# Side-chain changes in a minibinder against an aldehyde dehydrogenase family protein

The target was an aldehyde dehydrogenase family protein from Actinomycetota.

Target sequence: MSRRSLVAKTYKLYLGGAFVRSESGRSDPATDHAGAHLANVPRSSRKDVRDAVKAARGGFGGWSKRTAYNRGQVLYRFAEALESRSDELARAAVAQRDASLAEARAELGAAVDLLVHYAGWTDKLSVVMGGINPVAGPHLSFSTPEPTGVVAVLAPDEPDVLGLVREIAPVLAAGNTVVAILSRRWPLRGLDLGEVAGVSDVPAGALNLLCGRMDELLAPLCGHRDVNAIVDATGDPSLAVTIDELASETVKRVSRPTPDTDPLSRLEAVMELKTAWHPVGT

Starting binder sequence: SERFRRYIERNIEDLIEFLIEYLEKIAKNDGLSPEAKEFMIENLVSQFMEAIKRSIYNLVLFDLRRRR

Modelled complex:
């Protein structure tokens, strides 16, 4: 196959429903499995992180107020949009990571299936996580699950699409907005998910995608007072210490799911139960 | 389709399993009057049936759009 110019596509951050350059104007090279140059990607600044959190906070009210049914419809459309680009993204994994095409196709199929699965969970949340709690006496306790707010998601390096979707899907399904730091090694396909979200019904500010250097991004993101929870899927113990220190300063929850972590546990980590008491009988 | 069948089966099995767990918790709670148990069971079943209905409608719509 003839070599094409790799500099024809400009990669941008996806913040507030828009594609933006890094405020810093800096970029880093993205290379393939053999070290060959693929593209330059934006190197997010502290201001880019703050802008992403501001966009996520600004979008939270609208996203969380949607009915569970409507959030489910949005996630189904996101799954449809991802599926329509799944062959392109699978071939990109072959070119970038030297993945087998069969494994890359299975990855994209699994990512689509996860979005469909979590779209279905929006209808289950109040029944599974809340509902009427039996208590002794003349009262019933009613619990209603609510989203925690703005959730920082620190994606694993691999797999770069499935690993990202596995973590953002439950966060969105629960009614939170997301600020994600993409794969450190393989950021290009995660940046392409901004285009997938952009042609779907995902509202502005619900999903925000950053890339850059972790040592520059952790403090402004994980220490931000408007970030309510952190999902650390990096699997990196050296980062975990720094993340925990930053999170403790503002009293936010940190979860560290693995690929085996079940959907209910992922949802519970980013939701709060609101309890009310109601008299029963005469 | 086989994929659509799997989506339906997974969704319904999850809801049934949770329904059974909650019904068992209500039945075993000696602190509740029979009237309170009946109210809770009726409410719970109604919520699960609504969740099943909405999930099926959404999955059917998703599958139809994928067929082109």
């Amino acid at each position: 196959m003839s070599r094409r110019s790799l500099v024809a596509k400009t990669y941008k951050l996806y913040l507030g429903g828009a594609f933006v350059r890094s405020e810093s104007g800096r970029s880093d090279p993205a290379t393939d499995h053999a070290g060959a140059h693929l593209a330059n990607v934006p190197r997010s600044s502290r201001k880019d992180v703050r802008d992403a959190v501001k966009a996520a906070r600004g979008g939270f009210g609208g996203w969380s107020k949607r009915t569970a049914y409507n959030r489910g419809q949005v996630l189904y459309r996101f799954a449809e949009a991802l599926e329509s680009r799944s062959d392109e993204l699978a071939r990109a994994a072959v070119a970038q990571r030297d993945a087998s095409l069969a494994e890359a196709r299975a990855e994209l199929g699994a990512a689509v299936d996860l979005l469909v699965h979590y779209a279905g969970w929006t209808d289950k949340l109040s029944v599974v996580m809340g509902g009427i709690n039996p208590v002794a006496g003349p009262h019933l306790s009613f619990s209603t699950p609510e989203p925690t707010g703005v959730v920082a998601v620190l994606a694993p390096d691999e797999p770069d699409v499935l690993g990202l979707v596995r973590e953002i899907a439950p966060v969105l399904a629960a009614g939170n907005t997301v600020v994600a730091i993409l794969s450190r090694r393989w950021p290009l396909r995660g940046l392409d998910l901004g285009e997938v979200a952009g042609v779907s019904d995902v509202p502005a500010g619900a999903l925000n995608l950053l890339c850059g250097r972790m040592d520059e991004l952790l403090a402004p993101l994980c220490g931000h007072r408007d970030v309510n929870a952190i999902v650390d899927a990096t699997g990196d113990p050296s980062l975990a210490v720094t993340i925990d220190e930053l999170a403790s300063e503002t009293v936010k929850r940190v979860s560290r799911p693995t690929p085996d972590t079940d959907p209910l546990s992922r949802l519970e980590a980013v939701m709060e139960l609101k309890t009310a008491w109601h008299p029963v009988g005469t | 389709s086989e994929r659509f069948r799997r989506y339906i089966e997974r969704n319904i099995e999850d809801l049934i399993e949770f329904l059974i767990e909650y019904l068992e918790k209500i039945a075993k709670n000696d602190g509740l009057s029979p009237e309170a148990k009946e109210f809770m069971i009726e409410n719970l079943v109604s919520q699960f049936m609504e969740a099943i209905k909405r999930s099926i409608y959404n999955l059917v719509l998703f599958d139809l759009r994928r067929r082109r």

The structures and all effects on binding were computed, not measured, and are at best plausible estimates.

## Trial 1. Phe18, Arg54, Asn58 and Arg66

Phe18→Arg in the binder's first helix, with Arg54→Lys, Asn58→Pro and Arg66→Tyr in its second, gave a poorer predicted binder. Neither this variant nor the starting design could be placed reliably on the target, so contacts offered no explanation. Proline may have disrupted the helix, but its effect was not isolated. The starting design remained the template, the best design so far.

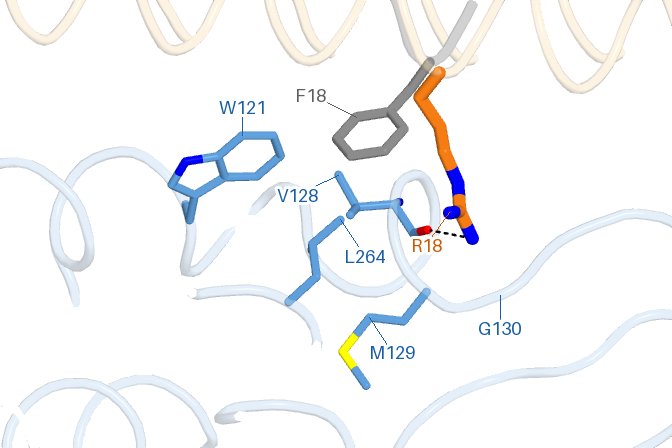
Phe18→Arg near target Trp121, Val128 and Leu264, with the old side chain gray, the new one orange and target residues blue. Here and below, any dashes link polar atoms that lie close in one sampled model; only those that persist from model to model count as bonds in the text.

## Trial 2. Tyr22

Tyr22→Ile, in the first helix, was predicted to be deleterious and was dropped. It replaced a polar aromatic side chain with a branched hydrocarbon, but the binding mode remained uncertain and the cause could not be traced.

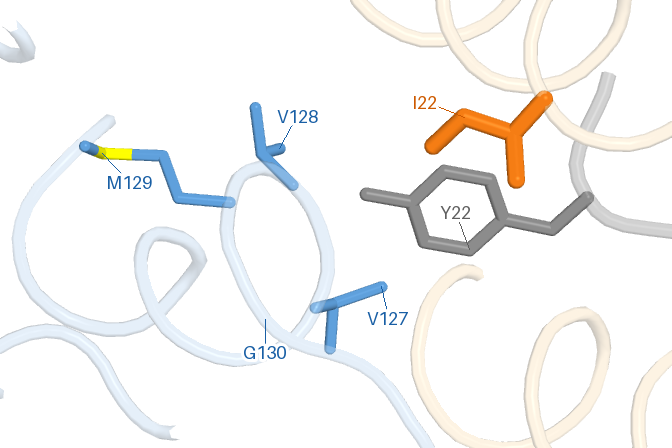
Tyr22→Ile beside target residues Val127 to Gly130.

## Trial 3. Ser55

Ser55→Val, in the second helix, was computed to be favorable and entered the template. The binder now adopted a defined position, with Val55 resting against target Lys124. Valine's methyl groups plausibly suited the hydrocarbon stem of that lysine better than serine's hydroxyl did.

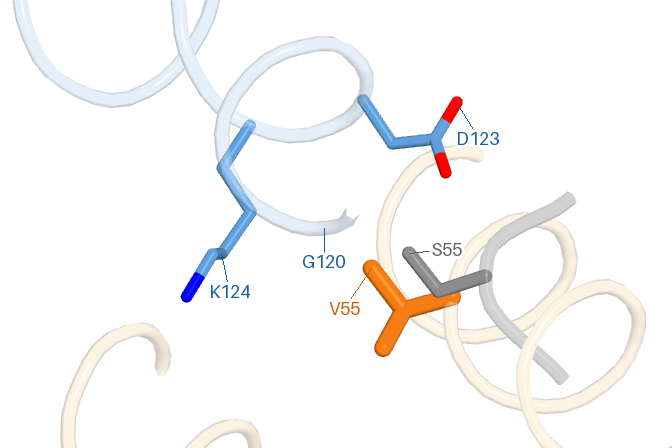
Ser55→Val with target Gly120, Asp123 and Lys124.

## Trial 4. Asp14, Leu15, Leu32 and Leu59

Combining Asp14→Ala, Leu15→Lys, Leu32→Glu and Leu59→Lys produced a much poorer predicted binder, which had no reliable placement and was discarded. In the template's first helix, Asp14 had formed a salt bridge with target Lys124, and Leu15 had lain against the same residue. Leu32, in the connecting loop, had met target Pro134, while Leu59 had grazed Tyr76 and Val116. Removing the acid and charging three nonpolar positions probably spoiled these pairings, although no single change could be blamed.

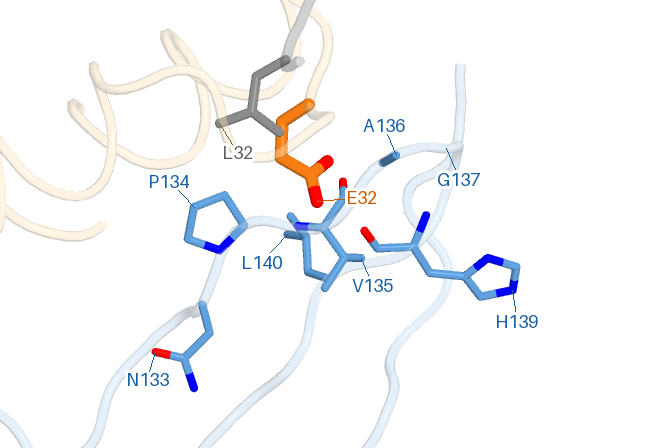
Leu32→Glu, superimposed on the earlier design's pose, near target Asn133, Pro134 and Leu140.

## Trial 5. Met40, Asn58 and Phe62

Met40→Leu, Asn58→Ser and Phe62→Val, all in the second helix, were together predicted to be strongly deleterious and were rejected. Met40 had nestled against target Ile132, Pro134 and Leu140. Asn58 had hydrogen-bonded to target Gln73 and Asp123 and touched Tyr76, while Phe62 had covered Tyr76, Glu80 and Val116. The shorter replacements may have fallen short of these partners, and the docking became uncertain.

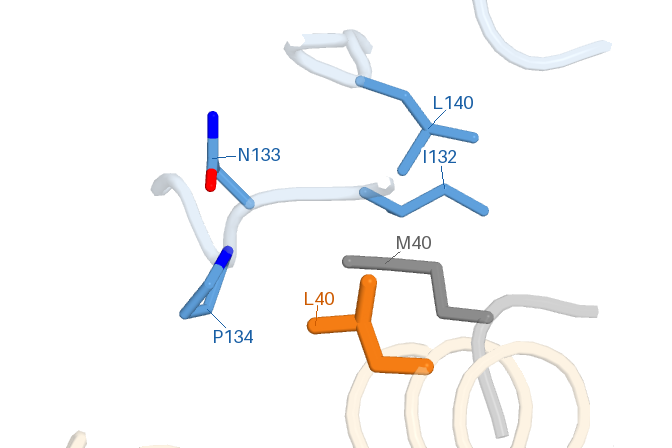
Met40→Leu with target Ile132, Pro134 and Leu140.

## Trial 6. Arg3, Met40, Val55 and Phe62

The set Arg3→Val, Met40→Pro, Val55→Phe and Phe62→Pro was computed to be highly unfavorable, so the template stood. Arg3, early in the first helix, had formed salt bridges with target Glu83 and Asp113 and a hydrogen bond to the Gly109 backbone, which valine's side chain could not supply. The prolines threatened the second helix, and phenylalanine may have crowded target Lys124. Any of these could explain why no dependable complex emerged.

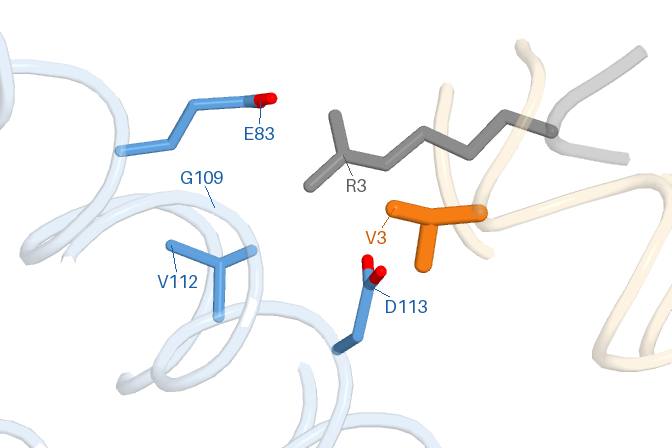
Arg3→Val, overlaid on the earlier design's pose, with target Glu83, Gly109 and Asp113.

## Trial 7. Met49

Met49→Gln, in the second helix, made a far poorer predicted binder and was not kept. Met49 had made no persistent contact with the target, yet the variant lost its defined position. The contacts did not explain this; methionine may have supported the binder's own fold.

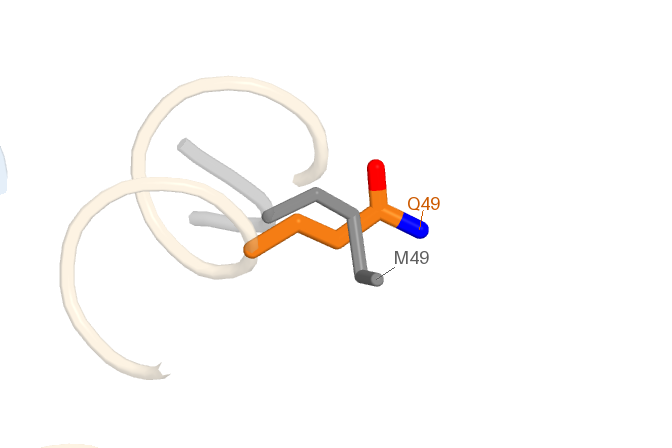
Met49→Gln, with no target residue close enough to be drawn.

## Trial 8. Gln47

Gln47→Ala, also in the second helix, was predicted to be severely deleterious and was abandoned. Glutamine had only brushed target Val127, but with alanine the binder could no longer be placed with confidence. So light a contact did not readily account for so large an effect.

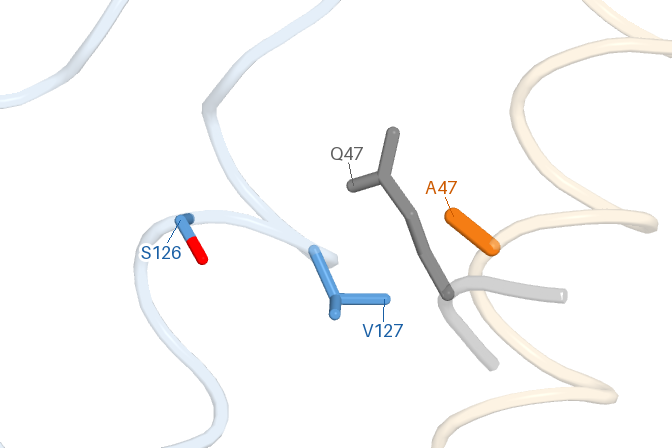
Gln47→Ala beside target Ser126 and Val127.

## Trial 9. Tyr22, Phe48 and Phe62

Tyr22→Lys, Phe48→His and Phe62→Tyr yielded a much better predicted binder, which became the template. Tyr22 had hydrogen-bonded to the backbone of target Val128, whereas Lys22 also reached those of Val127 and Gly130. A flexible amine is well suited to the carbonyl oxygens exposed where a helix ends, as one did here.

His48 sat against target Val127, which phenylalanine had only skimmed, and Tyr62 preserved the contacts with Tyr76, Glu80 and Val116. Elsewhere, binder Met40 gained target Asn133, while binder Arg6, Phe39 and Asn43 lost contacts with Asp113, Leu140 and Ile132, respectively. The benefit could not be divided among the changes.

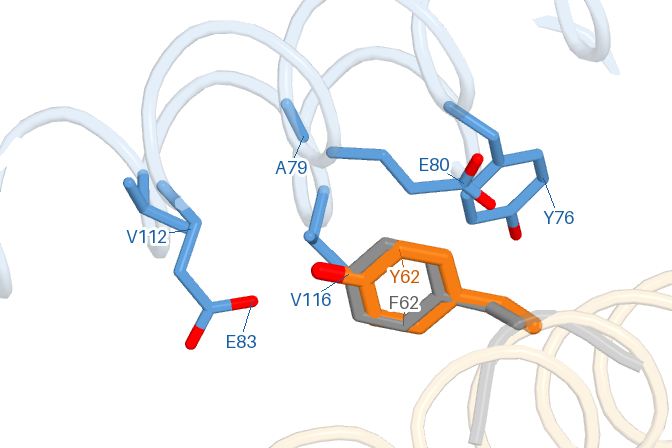
Phe62→Tyr among target Tyr76, Glu80 and Val116.

## Trial 10. Tyr7

Tyr7→Trp, in the first helix, was predicted to be neutral, and tyrosine was retained. Both residues hydrogen-bonded to target Asp113 and leaned on Val116, though tryptophan no longer packed against Asp113. Binder Asn11 gained contacts with target His117 and Lys124, while binder Arg65 lost its hydrogen bond to Gln73. Either aromatic hydrogen-bond donor apparently sufficed.

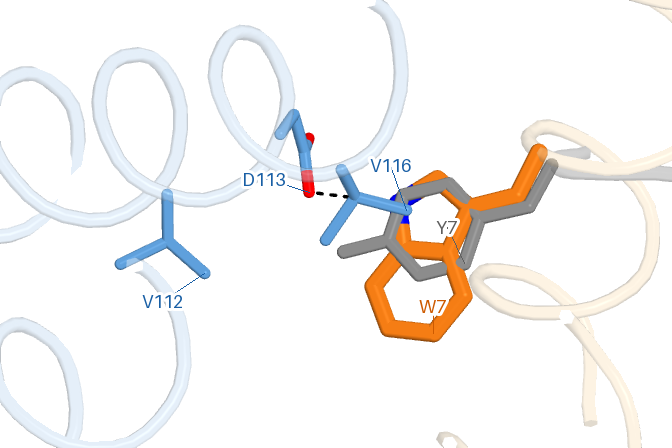
Tyr7→Trp with target Val112, Asp113 and Val116.

## Trial 11. Arg3

Arg3→Gln was computed to be unfavorable and was set aside. Glutamine hydrogen-bonded to target Asp113 but gave up the salt bridges to Glu83 and Asp113 and the bond to the Gly109 backbone. Binder Phe39 and Asn43 regained their packing without making up the difference, suggesting that this acidic patch needed a positive charge.

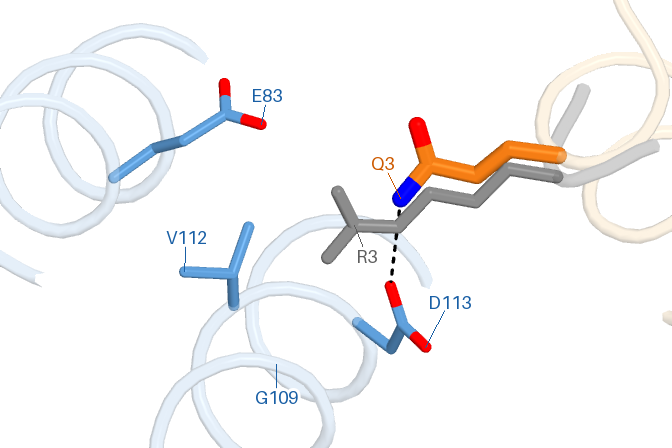
Arg3→Gln facing target Glu83, Gly109 and Asp113.

## Trial 12. Arg3

With Arg3→Thr, the design was a much poorer predicted binder, and arginine stayed. Threonine made no lasting target contact, although Phe39 and Asn43 again recovered theirs. The decline from arginine through glutamine to threonine suggested that both charge and reach mattered.

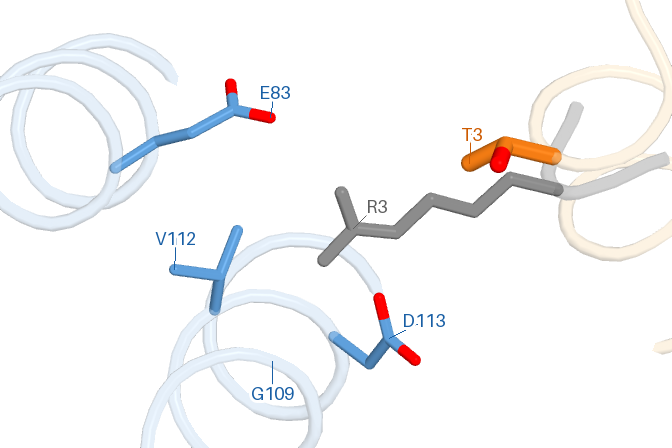
Arg3→Thr facing target Glu83, Gly109 and Asp113.

## Trial 13. Asp14, Glu21, Phe39 and Asn43

Asp14→Glu, Glu21→Ala, Phe39→Gln and Asn43→Tyr were jointly predicted to be beneficial, and all were carried forward. The longer Glu14 kept the salt bridge to target Lys124 and added a hydrogen bond to His117. In the second helix, Gln39 relinquished target Ile132, while Tyr43 offered it a broad ring where asparagine had made only glancing contact. Position 21 had no steady partner either way. Binder Asn11, Tyr62 and Arg65 also gained packing against Lys124, Ala79 and Glu80, respectively. No change could be credited alone.

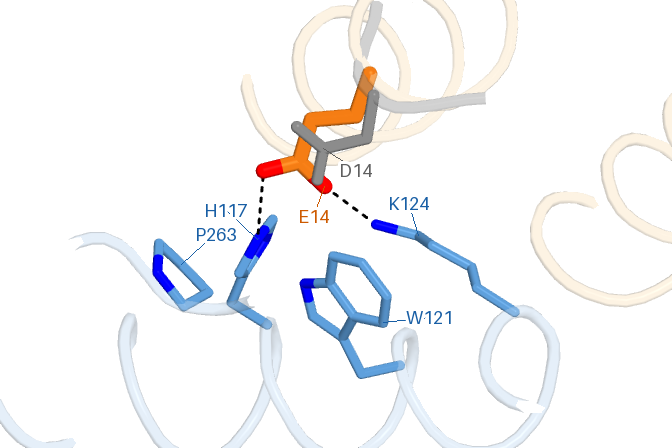
Asp14→Glu with target His117, Trp121 and Lys124.

## Trial 14. Glu14, Lys22, Arg54 and Val55

Glu14→Asn, Lys22→Glu, Arg54→Leu and Val55→Ala were computed to be very unfavorable as a group and were not adopted. The template had paired Glu14 with target His117 and Lys124, Lys22 with the Val127 and Val128 backbone, and Arg54 with Asp123, while Val55 lay against Asp123 and Lys124. Losing salt bridges, turning an acid toward backbone carbonyls and shrinking a nonpolar contact could each have left the binder without a clear position.

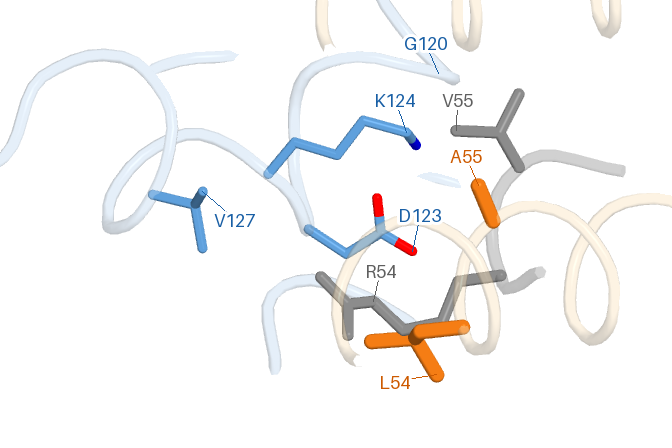
Val55→Ala and Arg54→Leu near target Asp123, Lys124 and Val127.

## Trial 15. Phe18

Phe18→Ser gave a better predicted binder and joined the template. Phenylalanine had contacted target Trp121, Val128 and Leu264, of which serine kept only Val128. However, binder Glu14, a helical turn away, now packed against Trp121 and hydrogen-bonded to it, so the smaller residue may have made room for that interaction. The improvement came despite the loss of the salt bridge from binder Arg54 to Asp123 and of the packing of Asn11 on Lys124 and Tyr62 on Ala79.

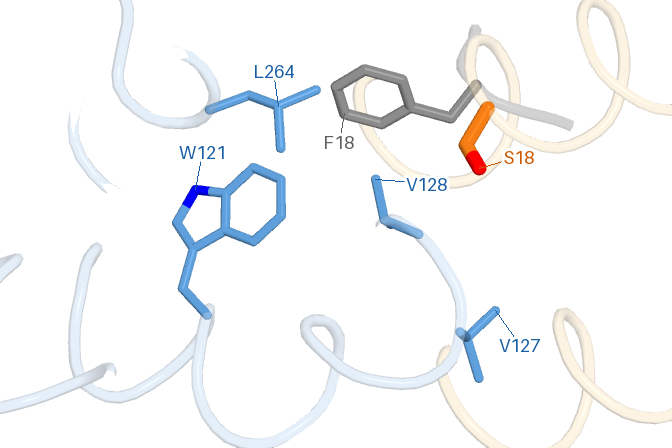
Phe18→Ser with target Trp121, Val128 and Leu264.

## Trial 16. Tyr57

Tyr57→Gly, in the second helix, was predicted to be neutral and left the template unchanged. Neither residue engaged the target consistently, which fitted the result despite glycine's tendency to loosen helices.

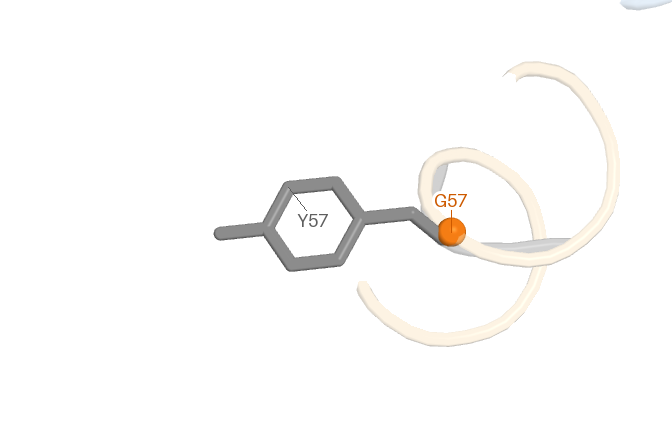
Tyr57→Gly, with no target residue near enough to be shown.

## What the target favored

The best design came from trial 15 and was a far better predicted binder than the start, with a confidently modelled interface. It combined the changes from trials 3, 9, 13 and 15.

Final binder sequence: SERFRRYIERNIEELIESLIAKLEKIAKNDGLSPEAKEQMIEYLVSQHMEAIKRVIYNLVLYDLRRRR

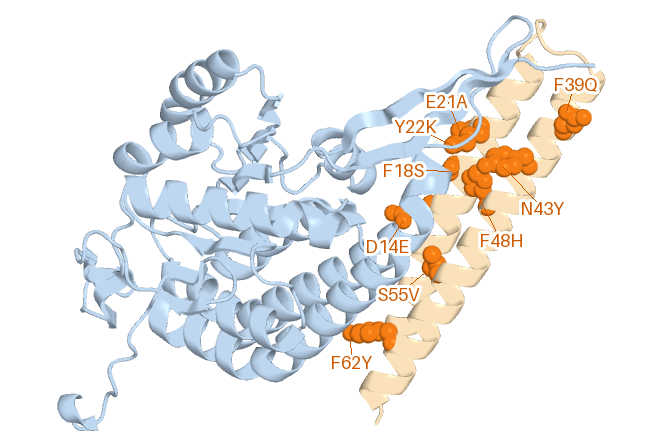
The final complex, with the target pale blue, the binder pale orange and side chains that differ from the start as orange spheres.

Along the binder's first helix, the predictions favored a long cation at position 3 for target Glu83 and Asp113, and an aromatic donor at 7 for Asp113 and Val116. They also favored a small residue at 18 and, within combined changes, glutamate at 14 for His117, Trp121 and Lys124 and lysine at 22 for the backbone around Val128.

Along the second helix, valine was preferred to serine at 55. The modelled interface also relied on Met40 and Tyr43 against target Ile132, Gln47 and His48 against Val127, Arg54 and Asn58 hydrogen-bonding to Asp123, and Tyr62 over Tyr76 and Val116. Binder Arg65 and Arg66 complemented target Glu80 and Glu83.

The predictions argued against neutralizing or shortening Arg3 and against Tyr22→Ile, Gln47→Ala and Met49→Gln, even though the last two positions had little or no target contact. Helical prolines and charges in place of contacting leucines were also disfavored, but only in combinations that left their individual costs unknown.